Target, a putative glycosyltransferase from Methanocella: MDTAIVIKRLVGQDAMSNFTMASAEALKKTGKVTVFTFAYERPPVEGVEIRLMGGKNSHSMGTNLEALAGAVGLARELSKYDVLLMVDPDVGPMPACRLALRYNPKLRVMWTFHGLTPVQYVSGARDRWLMRIRKFFYVRSMRRADMVQVFSQFIKKEVLHWGIDPSRVVVMPLGVEPGGMRGDGGKVRSRYGIGDKFVVLYVGRLANFKHVDELIKAVSTLDDACLLIVGDGPERENLRKLIKELHMDSRAWLAGRVPDGELPDYYAACDAWATASRHEGFCVPVIEAMSAAKPVVVPDTGAMPETAGPAGLVYRPGDVADLAKKLGMLIKDKALYSSLSSRAEERVREFDMQAVLRQYVGLCSR

Starting design, a 73-residue minibinder: MTEEEREELRELLRELYEEFREENPDALTDPDSIFAGAETIDELYKNFLRGLASGGTGDPERIDEFVEFIASR

Co-folded model of the target and the binder:
């Protein structure tokens, strides 16, 4: 079974990039595997071929437009495979993918869909329209696919609402490596001068709909708590200003993007992980925190309560006071903390990476 | 690229744009007027983008500005 994987970029160590390359490694045992992408800046994987869809090794709308201009050539290449696996391809390759089905009507098309930010959460009229264009192409492609694999019941409901056939939708979680978030918490605590204070960790993109401002506000009401913010994004400057306005300079830090080898140190350093996000399709940081035996505090929205399961404290979305109350319970109630920590260790076993990959290869091979 | 392949791409982009208009009634540009004069792949491609952009601004005079925004991202 020869598989073509189409993904817009493989530059970092984000959840989709990691899952895609782990999947490619597992699928190469079934046949030829080629990854079609705009940008690749990762270690090579023996037996997995990389092909660039644009004129240079870079992801942009410009390189998407080059793929669109070259759609016939790309379609001929894709039509040579048995399975076309769509993993957030962006807009440019989509006409080629439809042409490939015309050239090879036996080509199986499968989606691995992690969700799209709802348009109402996208800032700016131009970016909202670009997201509508992207959603249009993705939904039309998913409706025609032989299978759509999603990472949560929450995303399953969304794709069913978009008219994807229920008999072709499969829910399968993301995975985490056992013990993968074991690190040196003392290193991070010393770096920020934290001492023995309770540390709340956020890991994620700093986009408006993540509402990291609400985390800062909640922690500002807790006398003995610190906040570590790992990630980057358009909200960075606004969050820096808010930390200053709330006099949080000595107990809230924007760490930026950290080297992947250091991420376990941040999970080890924290006491709890929390988010205020309006929308998550799975929320990988939840299972990462649980692999470090850390309780999680999540809003009752998206896939976050589902992913956390019994290990999560769930609060009302947008309710800063309720978020602060749940964090305060973790600080004050040691029996609750220990119970949630134990539940996190138990819960995370349901997300074993090798078991997830075996299921995924089975789905692609059907 | 053969002439047959170019015509196939033109028809595919027309089909995609018509599907887009069904879901985005604010997209005002008629498919026949967009694709009829495109002699090169670059023209065909730019006309397709102009069609997609036509619903995103509500202001016909700003369509080219929005196309440049899409192209620059």
């Amino acid at each position: 079974m020869d598989t073509a994987i189409v993904i817009k970029r493989l530059v970092g160590q984000d959840a989709m990039s990691n899952f895609t390359m782990a999947s490619a490694e597992a699928l190469k045992k079934t046949g030829k595997v080629t990854v079609f992408t705009f940008a690749y800046e990762r270690p090579p994987v023996e037996g997995v071929e990389i092909r660039l869809m644009g004129g240079k090794n870079s992801h942009s709308m410009g390189t998407n437009l080059e793929a669109l201009a070259g759609a016939v050539g790309l379609a001929r290449e894709l039509s040579k495979y048995d399975v076309l696996l769509m993993v957030d391809p962006d807009v440019g390759p989509m006409p080629a993918c439809r042409l490939a089905l015309r050239y090879n009507p036996k080509l199986r098309v499968m989606w691995t869909f992690h969700g799209l930010t709802p348009v109402q959460y996208v800032s700016g009229a131009r970016d909202r329209w670009l997201m509508r264009i992207r959603k249009f192409f993705y939904v039309r492609s998913m409706r025609r696919a032989d299978m759509v694999q999603v990472f949560s019941q929450f995303i399953k409901k969304e794709v069913l609402h978009w008219g994807i056939d229920p008999s072709r939708v499969v829910v399968m979680p993301l995975g985490v490596e056992p013990g993968g978030m074991r690190g040196d918490g003392g290193k991070v605590r010393s770096r920020y001068g934290i001492g023995d204070k309770f540390v709340v960790l956020y890991v994620g993109r700093l986009a408006n709909f993540k509402h990291v401002d609400e985390l800062i506000k909640a922690v500002s009401t807790l006398d003995d708590a610190c906040l570590l913010i790992v990630g980057d994004g358009p909200e960075r400057e606004n969050l820096r200003k808010l930390i200053k306005e709330l006099h949080m300079d000595s107990r809230a830090w924007l760490a930026g993007r950290v080297p992947d080898g250091e991420l376990p140190d941040y999970y080890a350093a924290c006491d709890a992980w929390a988010t205020a996000s309006r929308h998550e399709g799975f929320c990988v940081p939840v299972i990462e925190a649980m692999s470090a035996a850390k309780p999680v505090v999540v809003p009752d929205t998206g896939a976050m309560p589902e992913t956390a399961g019994p290990a999560g404290l769930v609060y009302r979305p947008g309710d800063v006071a309720d978020l602060a109350k749940k964090l305060g319970m973790l600080i004050k109630d040691k029996a609750l903390y220990s119970s949630l920590s134990s539940r996190a260790e138990e819960r995370v076993r349901e997300f074993d990476m090798q078991a997830v990959l075996r299921q995924y290869v089975g789905l692609c091979s059907r | 690229m053969t002439e047959e392949e170019r015509e196939e791409l033109r028809e595919l982009l027309r089909e995609l744009y018509e599907e887009f208009r069904e879901e985005n009634p604010d997209a005002l540009t008629d498919p026949d007027s967009i694709f009829a004069g495109a002699e090169t792949i670059d023209e065909l491609y730019k006309n397709f983008l102009r069609g997609l952009a036509s619903g995103g601004t509500g202001d016909p005079e700003r369509i080219d500005e929005f196309v440049e925004f899409i192209a620059s991202r």

The target site is mostly helical, with hydrophobic side chains (Leu65, Leu68, Pro95, Leu99, Trp129, Ile133, Phe136, Phe137) alongside several arginines. The binder meets it with three helices. All structures and changes in binding described here are computed, with no measurement to confirm them. Each round makes substitutions in the working design, meaning the best design so far.

## Round 1

Does L13H/E19R/F48L make a better, worse or equivalent binder? A far worse one, by prediction.

Binder Leu13 and Phe48 originally cover target Pro95, Leu68 and Phe137, while binder Glu19 pairs with target Arg98. Poorer packing and charge repulsion are plausible causes, but the variant cannot be placed reliably. The starting design stays.

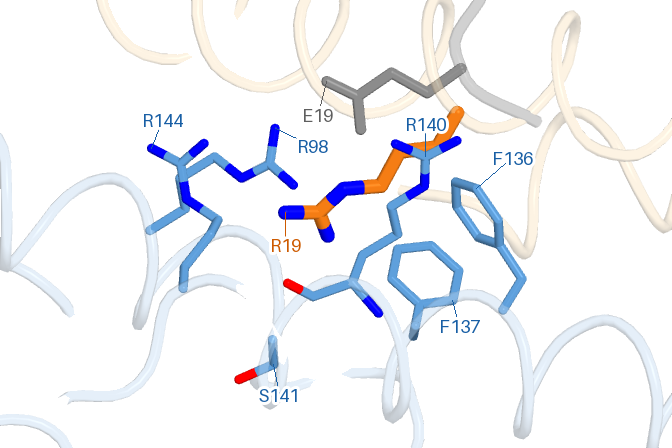
E19R overlaid on the earlier pose near target Arg98, Phe136 and Arg140, with the old side chain gray, the new one orange and target residues blue. Throughout, dashed lines are the polar contacts of just the one model drawn; the text follows the consensus of the predictions, so the two can differ.

## Round 2

True or false: T40D/Y45F/R62E would favor binding. False; it is predicted to weaken binding and is dropped.

Binder Tyr45 rests against target Leu65 and Leu68, and phenylalanine removes only its hydroxyl. Binder Thr40 and Arg62 have no lasting target contacts. With the variant's pose uncertain, the loss is unexplained.

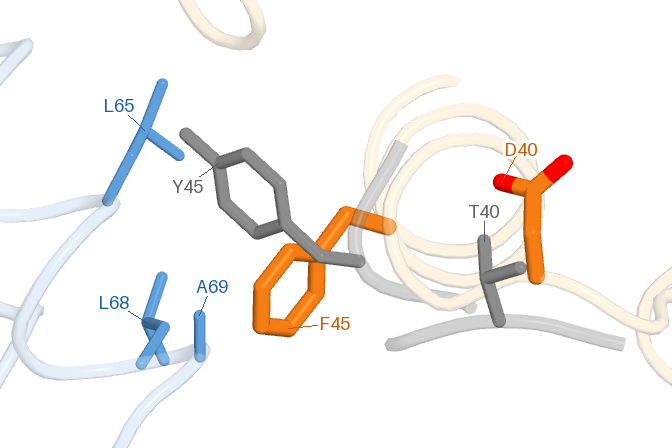
Y45F and T40D, with target Leu65, Leu68 and Ala69.

## Round 3

Is E5M/E15F/F69L a gain or a loss? Seemingly a large loss, as modelled, so it is discarded.

Binder Glu5 and Glu15 form salt bridges with target Arg76 and Arg102, which hydrophobic replacements cannot do. That may be the cost, although binder Phe69, lying against target Arg126, also changes, and no dependable pose emerges.

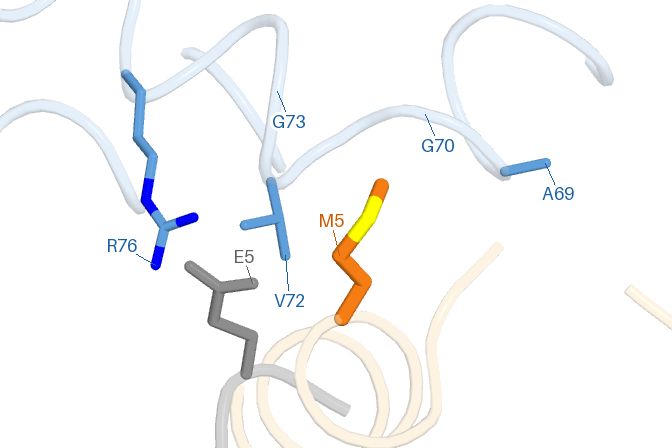
E5M, with target Val72 and Arg76.

## Round 4

Evaluate L12S/N24K/F48N: better, worse or equivalent? Far worse in the prediction, and not kept.

Binder Leu12 nestles among target Pro95, Arg98 and Leu99, and binder Phe48 meets target Leu68 and Phe137. Smaller polar residues probably forfeit this hydrophobic packing, though the new pose is unresolved. Binder Asn24 only grazes target Trp129 beforehand.

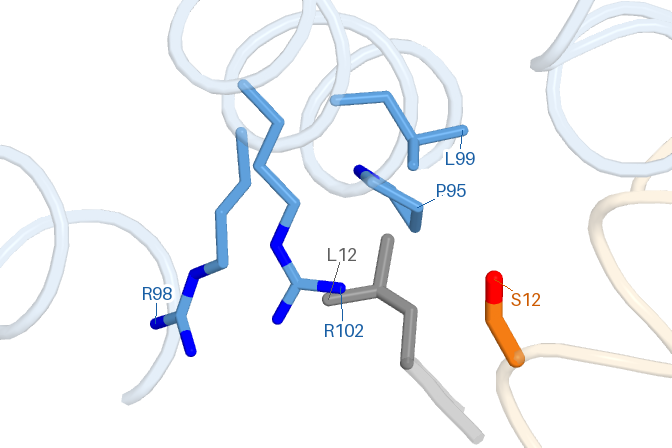
L12S overlaid on the earlier pose, with target Pro95, Arg98 and Leu99.

## Round 5

True or false: G56L/F69R would improve on the working design. False; predicted binding is about the same, and neither substitution is kept.

In a binder loop, Leu56 gains packing against target Trp129, Arg132 and Ile133. However, binder Arg69 brings positive charge near target Arg126, and binder Phe20 and Leu52 lose contacts with target Trp129. These effects may cancel.

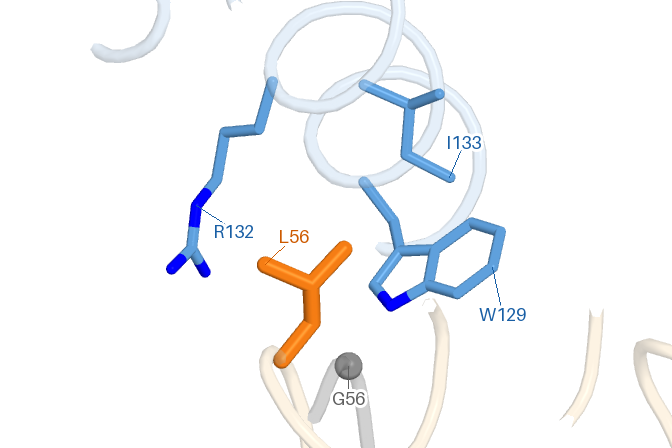
G56L, with target Trp129, Arg132 and Ile133.

## Round 6

Would you call E22I a gain or a loss? A predicted loss, so it is dropped.

Binder Glu22, in helix 1, only brushes target Arg140, and isoleucine makes no lasting contact. Charges attract at a distance, so the glutamate may help even without a salt bridge.

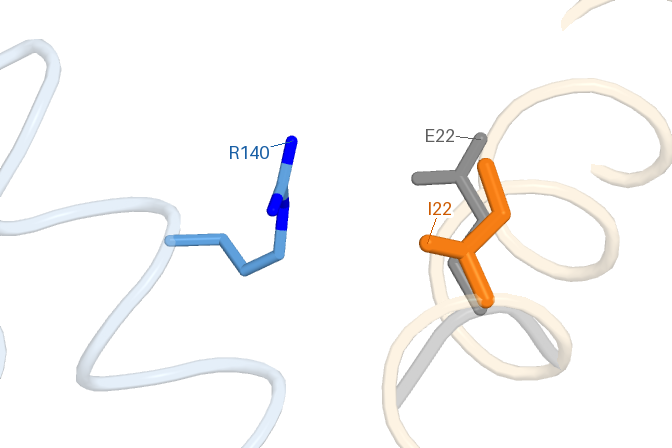
E22I, with target Arg140.

## Round 7

Is the I34P binder better, worse or equivalent? Better, as computed, and it becomes the working design.

Binder Ile34 has no stable target partner, whereas proline lies against target Trp129. Proline restricts the backbone and packs well on aromatic rings, so it may settle this loop.

The pose also shifts. Binder Asp26 gains a salt bridge to target Arg132 and binder Phe35 reaches target Trp129. Binder Leu52 replaces Tyr45 against target Leu68, giving up its backbone hydrogen bond to target Trp129.

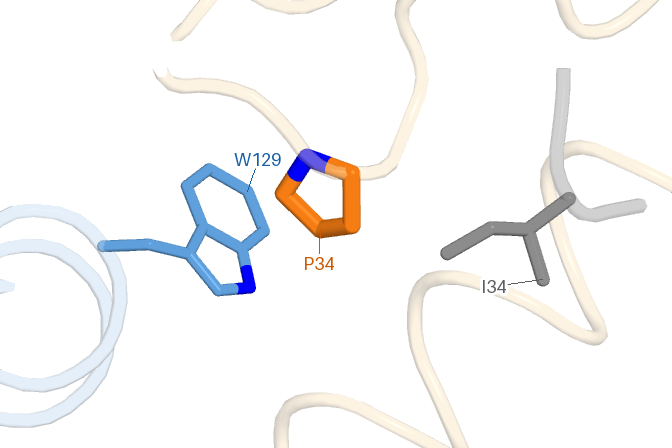
I34P beside target Trp129, with the old binder overlaid on the new pose.

## Round 8

True or false: A27L would favor binding. False; modelled binding hardly changes, and the working design stands.

This binder loop position trades a glancing contact with target Arg132 for one with target Trp129, apparently burying little extra surface.

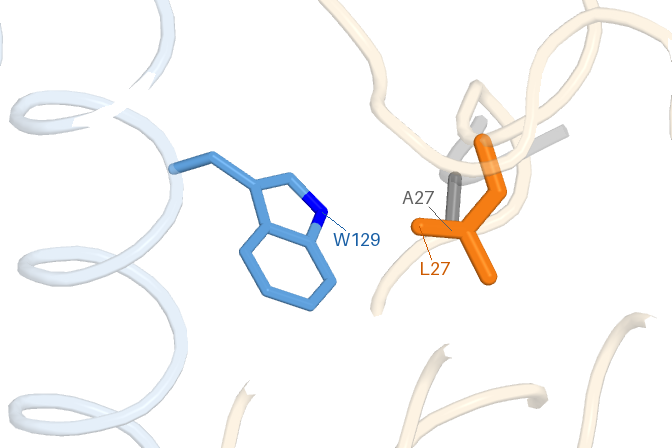
A27L, with target Trp129.

## Round 9

Is G51S a gain or a loss? Seemingly neither; the prediction is a wash, and glycine stays.

Like glycine, serine in binder helix 2 only skims target Leu130 and Ile133, and is probably too small and polar to pack there. Contacts gained and lost elsewhere bring no net benefit.

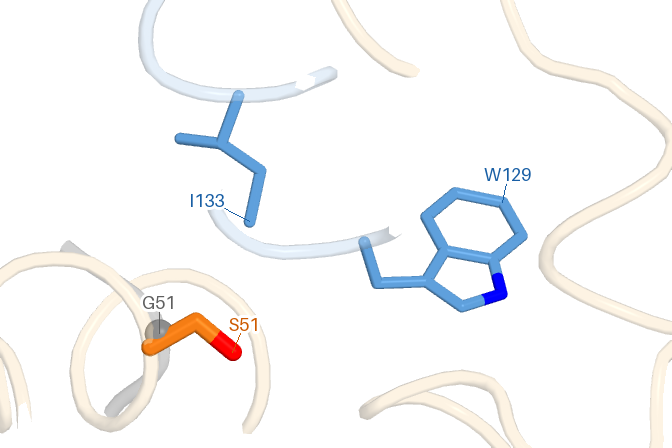
G51S, with target Trp129 and Ile133.

## Round 10

Evaluate E5S/E19H/D26N: better, worse or equivalent? Far worse, by computation, and it is discarded.

Binder Glu5 loses its salt bridge to target Arg76, binder Glu19 those to target Arg98 and Arg140, and binder Asp26 that to target Arg132. The pose moves too. Removing so much negative charge opposite arginines probably hurts, but no single substitution can be blamed.

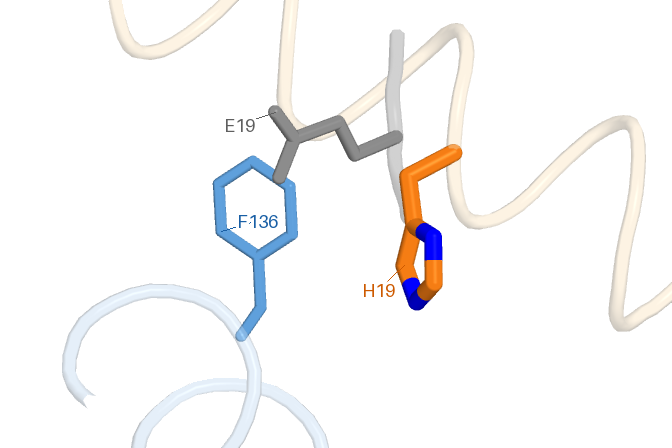
E19H beside target Phe136, with the old binder overlaid on the new pose.

## Round 11

True or false: A27L/G51L/L52I would favor binding. True, in the prediction, and all three carry forward.

Binder Leu51 presses against target Leu130 and Ile133, which glycine scarcely reaches. Binder Ile52 keeps leucine's contacts with target Leu68, Val91 and Phe137, adding target Ile133 and a backbone hydrogen bond to target Asn64. Since A27L alone is neutral, fuller hydrophobic packing from helix 2 is the likelier cause.

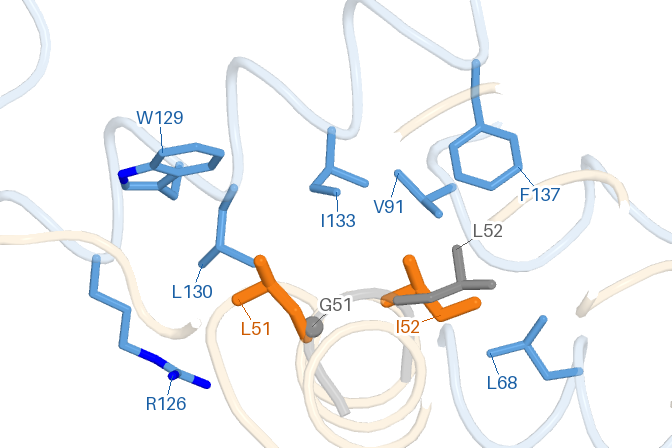
L52I and G51L, with target Leu68, Val91, Leu130, Ile133 and Phe137.

## Round 12

Is I41L/L44E/N47V a gain or a loss, in your view? A computed gain, giving a new working design.

None of these helix 2 positions holds a target contact before or after. Elsewhere, binder Asp30 loses a hydrogen bond to target Trp129, and binder Ile52 leaves target Ile133. The contacts do not explain the improvement.

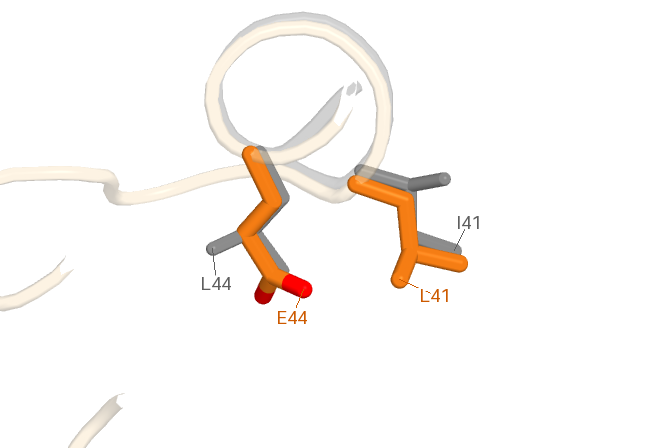
I41L and L44E, with no target residue near enough to draw.

## Round 13

Does E19A/Y45F make a better, worse or equivalent binder? A better one, as predicted, and both substitutions are kept.

Binder Ala19 still touches target Phe136 but gives up the salt bridges to target Arg98 and Arg140. Binder position 45 is now off the interface with either side chain, while binder Phe48 gains target Ile133. Alanine's small size and preference for helices may outweigh the lost charge pairing, though Y45F could also contribute.

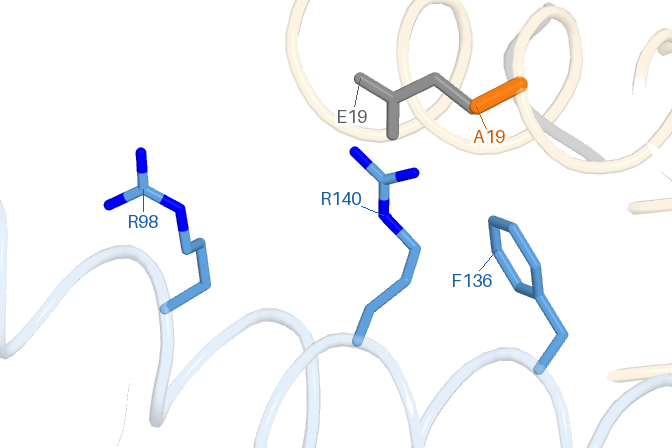
E19A, with target Arg98, Phe136 and Arg140.

## Round 14

True or false: E3D/A19E/P34I would strengthen binding. False; expected binding is far weaker, and the variant is dropped.

Binder Glu19 regains its salt bridges, and binder position 3 remains out of contact. Binder Ile34 still meets target Trp129, but binder Asn24 and Asp26 slip off that ring. Undoing substitutions from two favorable rounds probably causes the loss, despite the added salt bridges.

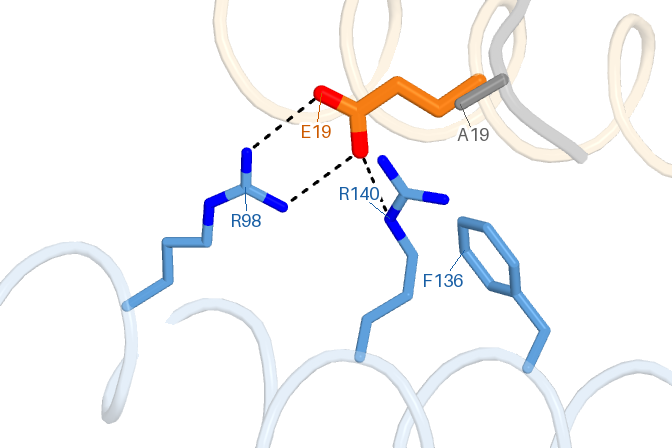
A19E, with target Arg98, Phe136 and Arg140.

## Round 15

Would you call G58N/F66V a gain or a loss? Seemingly neither, as modelled, so the working design stays.

In helix 3, binder Val66 keeps phenylalanine's contacts with target Leu65 and Ala69 but not Leu68, suggesting that a smaller hydrophobic residue suffices. Binder loop position 58 engages the target in neither form.

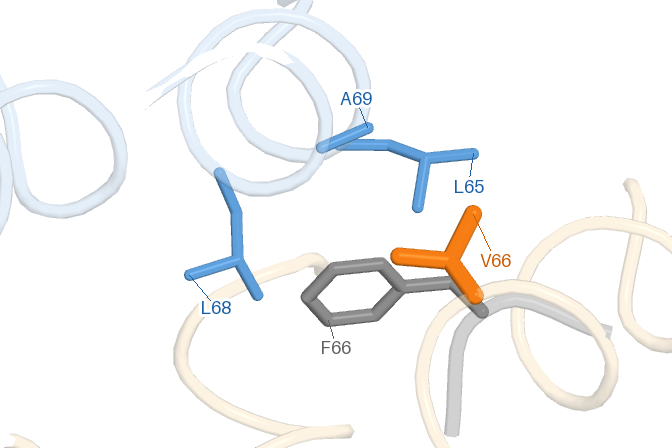
F66V, with target Leu65, Leu68 and Ala69.

## Round 16

Evaluate P34A/F48I/G56S: better, worse or equivalent? Far worse, by prediction, and not kept.

Binder Ile48 retains target Ile133 but loses phenylalanine's aromatic contact with target Phe137. Binder Ala34 still meets target Trp129, yet binder Asn24 and Asp26 again leave it. Binder position 56 merely trades a faint contact with target Leu130 for one with Met61. A looser loop and poorer packing may both matter.

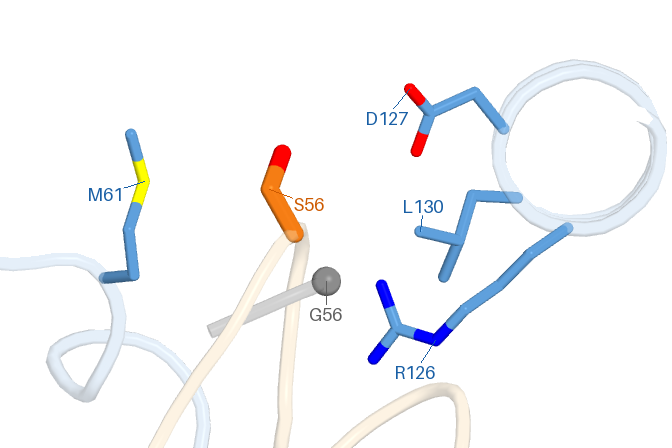
G56S, with target Met61 and Leu130.

## Round 17

True or false: F20M/A53P would favor binding. False; predicted binding weakens, and both are rejected.

Binder Met20 keeps target Ile133 and Phe136 but loses phenylalanine's contact with target Trp129. Binder Pro53 still touches target Leu65, but alanine's backbone hydrogen bond to it disappears, consistent with proline lacking an amide hydrogen. Either change could be responsible.

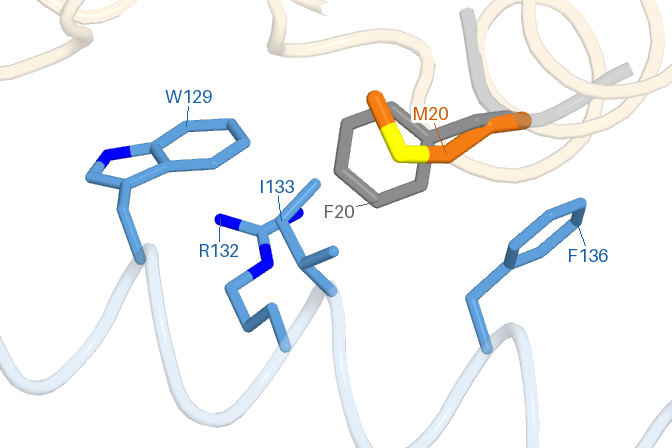
F20M, with target Trp129, Ile133 and Phe136.

## What the predictions favor

The best design comes from round 13 and is predicted to bind far better than the start. It carries E19A/A27L/I34P/I41L/L44E/Y45F/N47V/G51L/L52I.

Final design: MTEEEREELRELLRELYEAFREENPDLLTDPDSPFAGAETLDEEFKVFLRLIASGGTGDPERIDEFVEFIASR

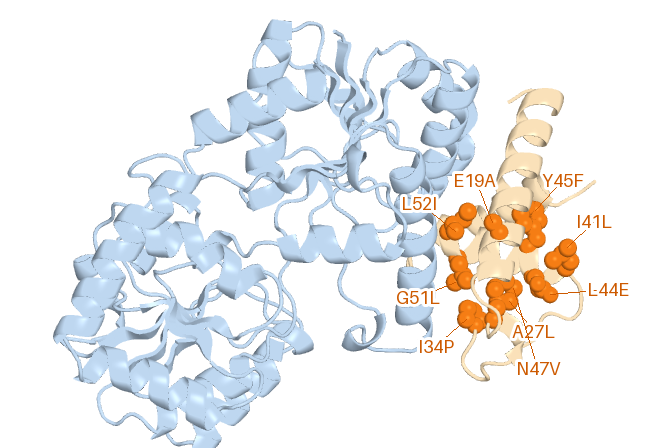
The final complex, with the target pale blue, the binder pale orange and side chains that differ from the start as orange spheres.

The predictions favor a well-filled hydrophobic center. Binder Leu12 and Leu13 cover the patch around target Pro95, while aromatic Phe20 and Phe48 and aliphatic Leu51 and Ile52 on the binder cover target Leu68, Val91 and the helix face from Trp129 to Phe137. Binder position 66 appears to tolerate a smaller hydrophobic side chain. Target Trp129 is best met by a binder loop containing Pro34, the only substitution that improves predicted binding when tried alone.

Around this center, the favored design pairs binder Glu5, Glu15, Glu23 and Asp26 with target Arg76, Arg102, Arg140 and Arg132, respectively. Binder position 19 seems better served by alanine than by another acid.

Although most of the evidence comes from combined substitutions, the predictions argue against stripping the binder's outer acids, including Glu22, putting polar residues at its positions 12, 13 or 48, replacing its Pro34 or the rings of its Phe20 and Phe48, or placing proline where binder Ala53 bonds to the target's backbone.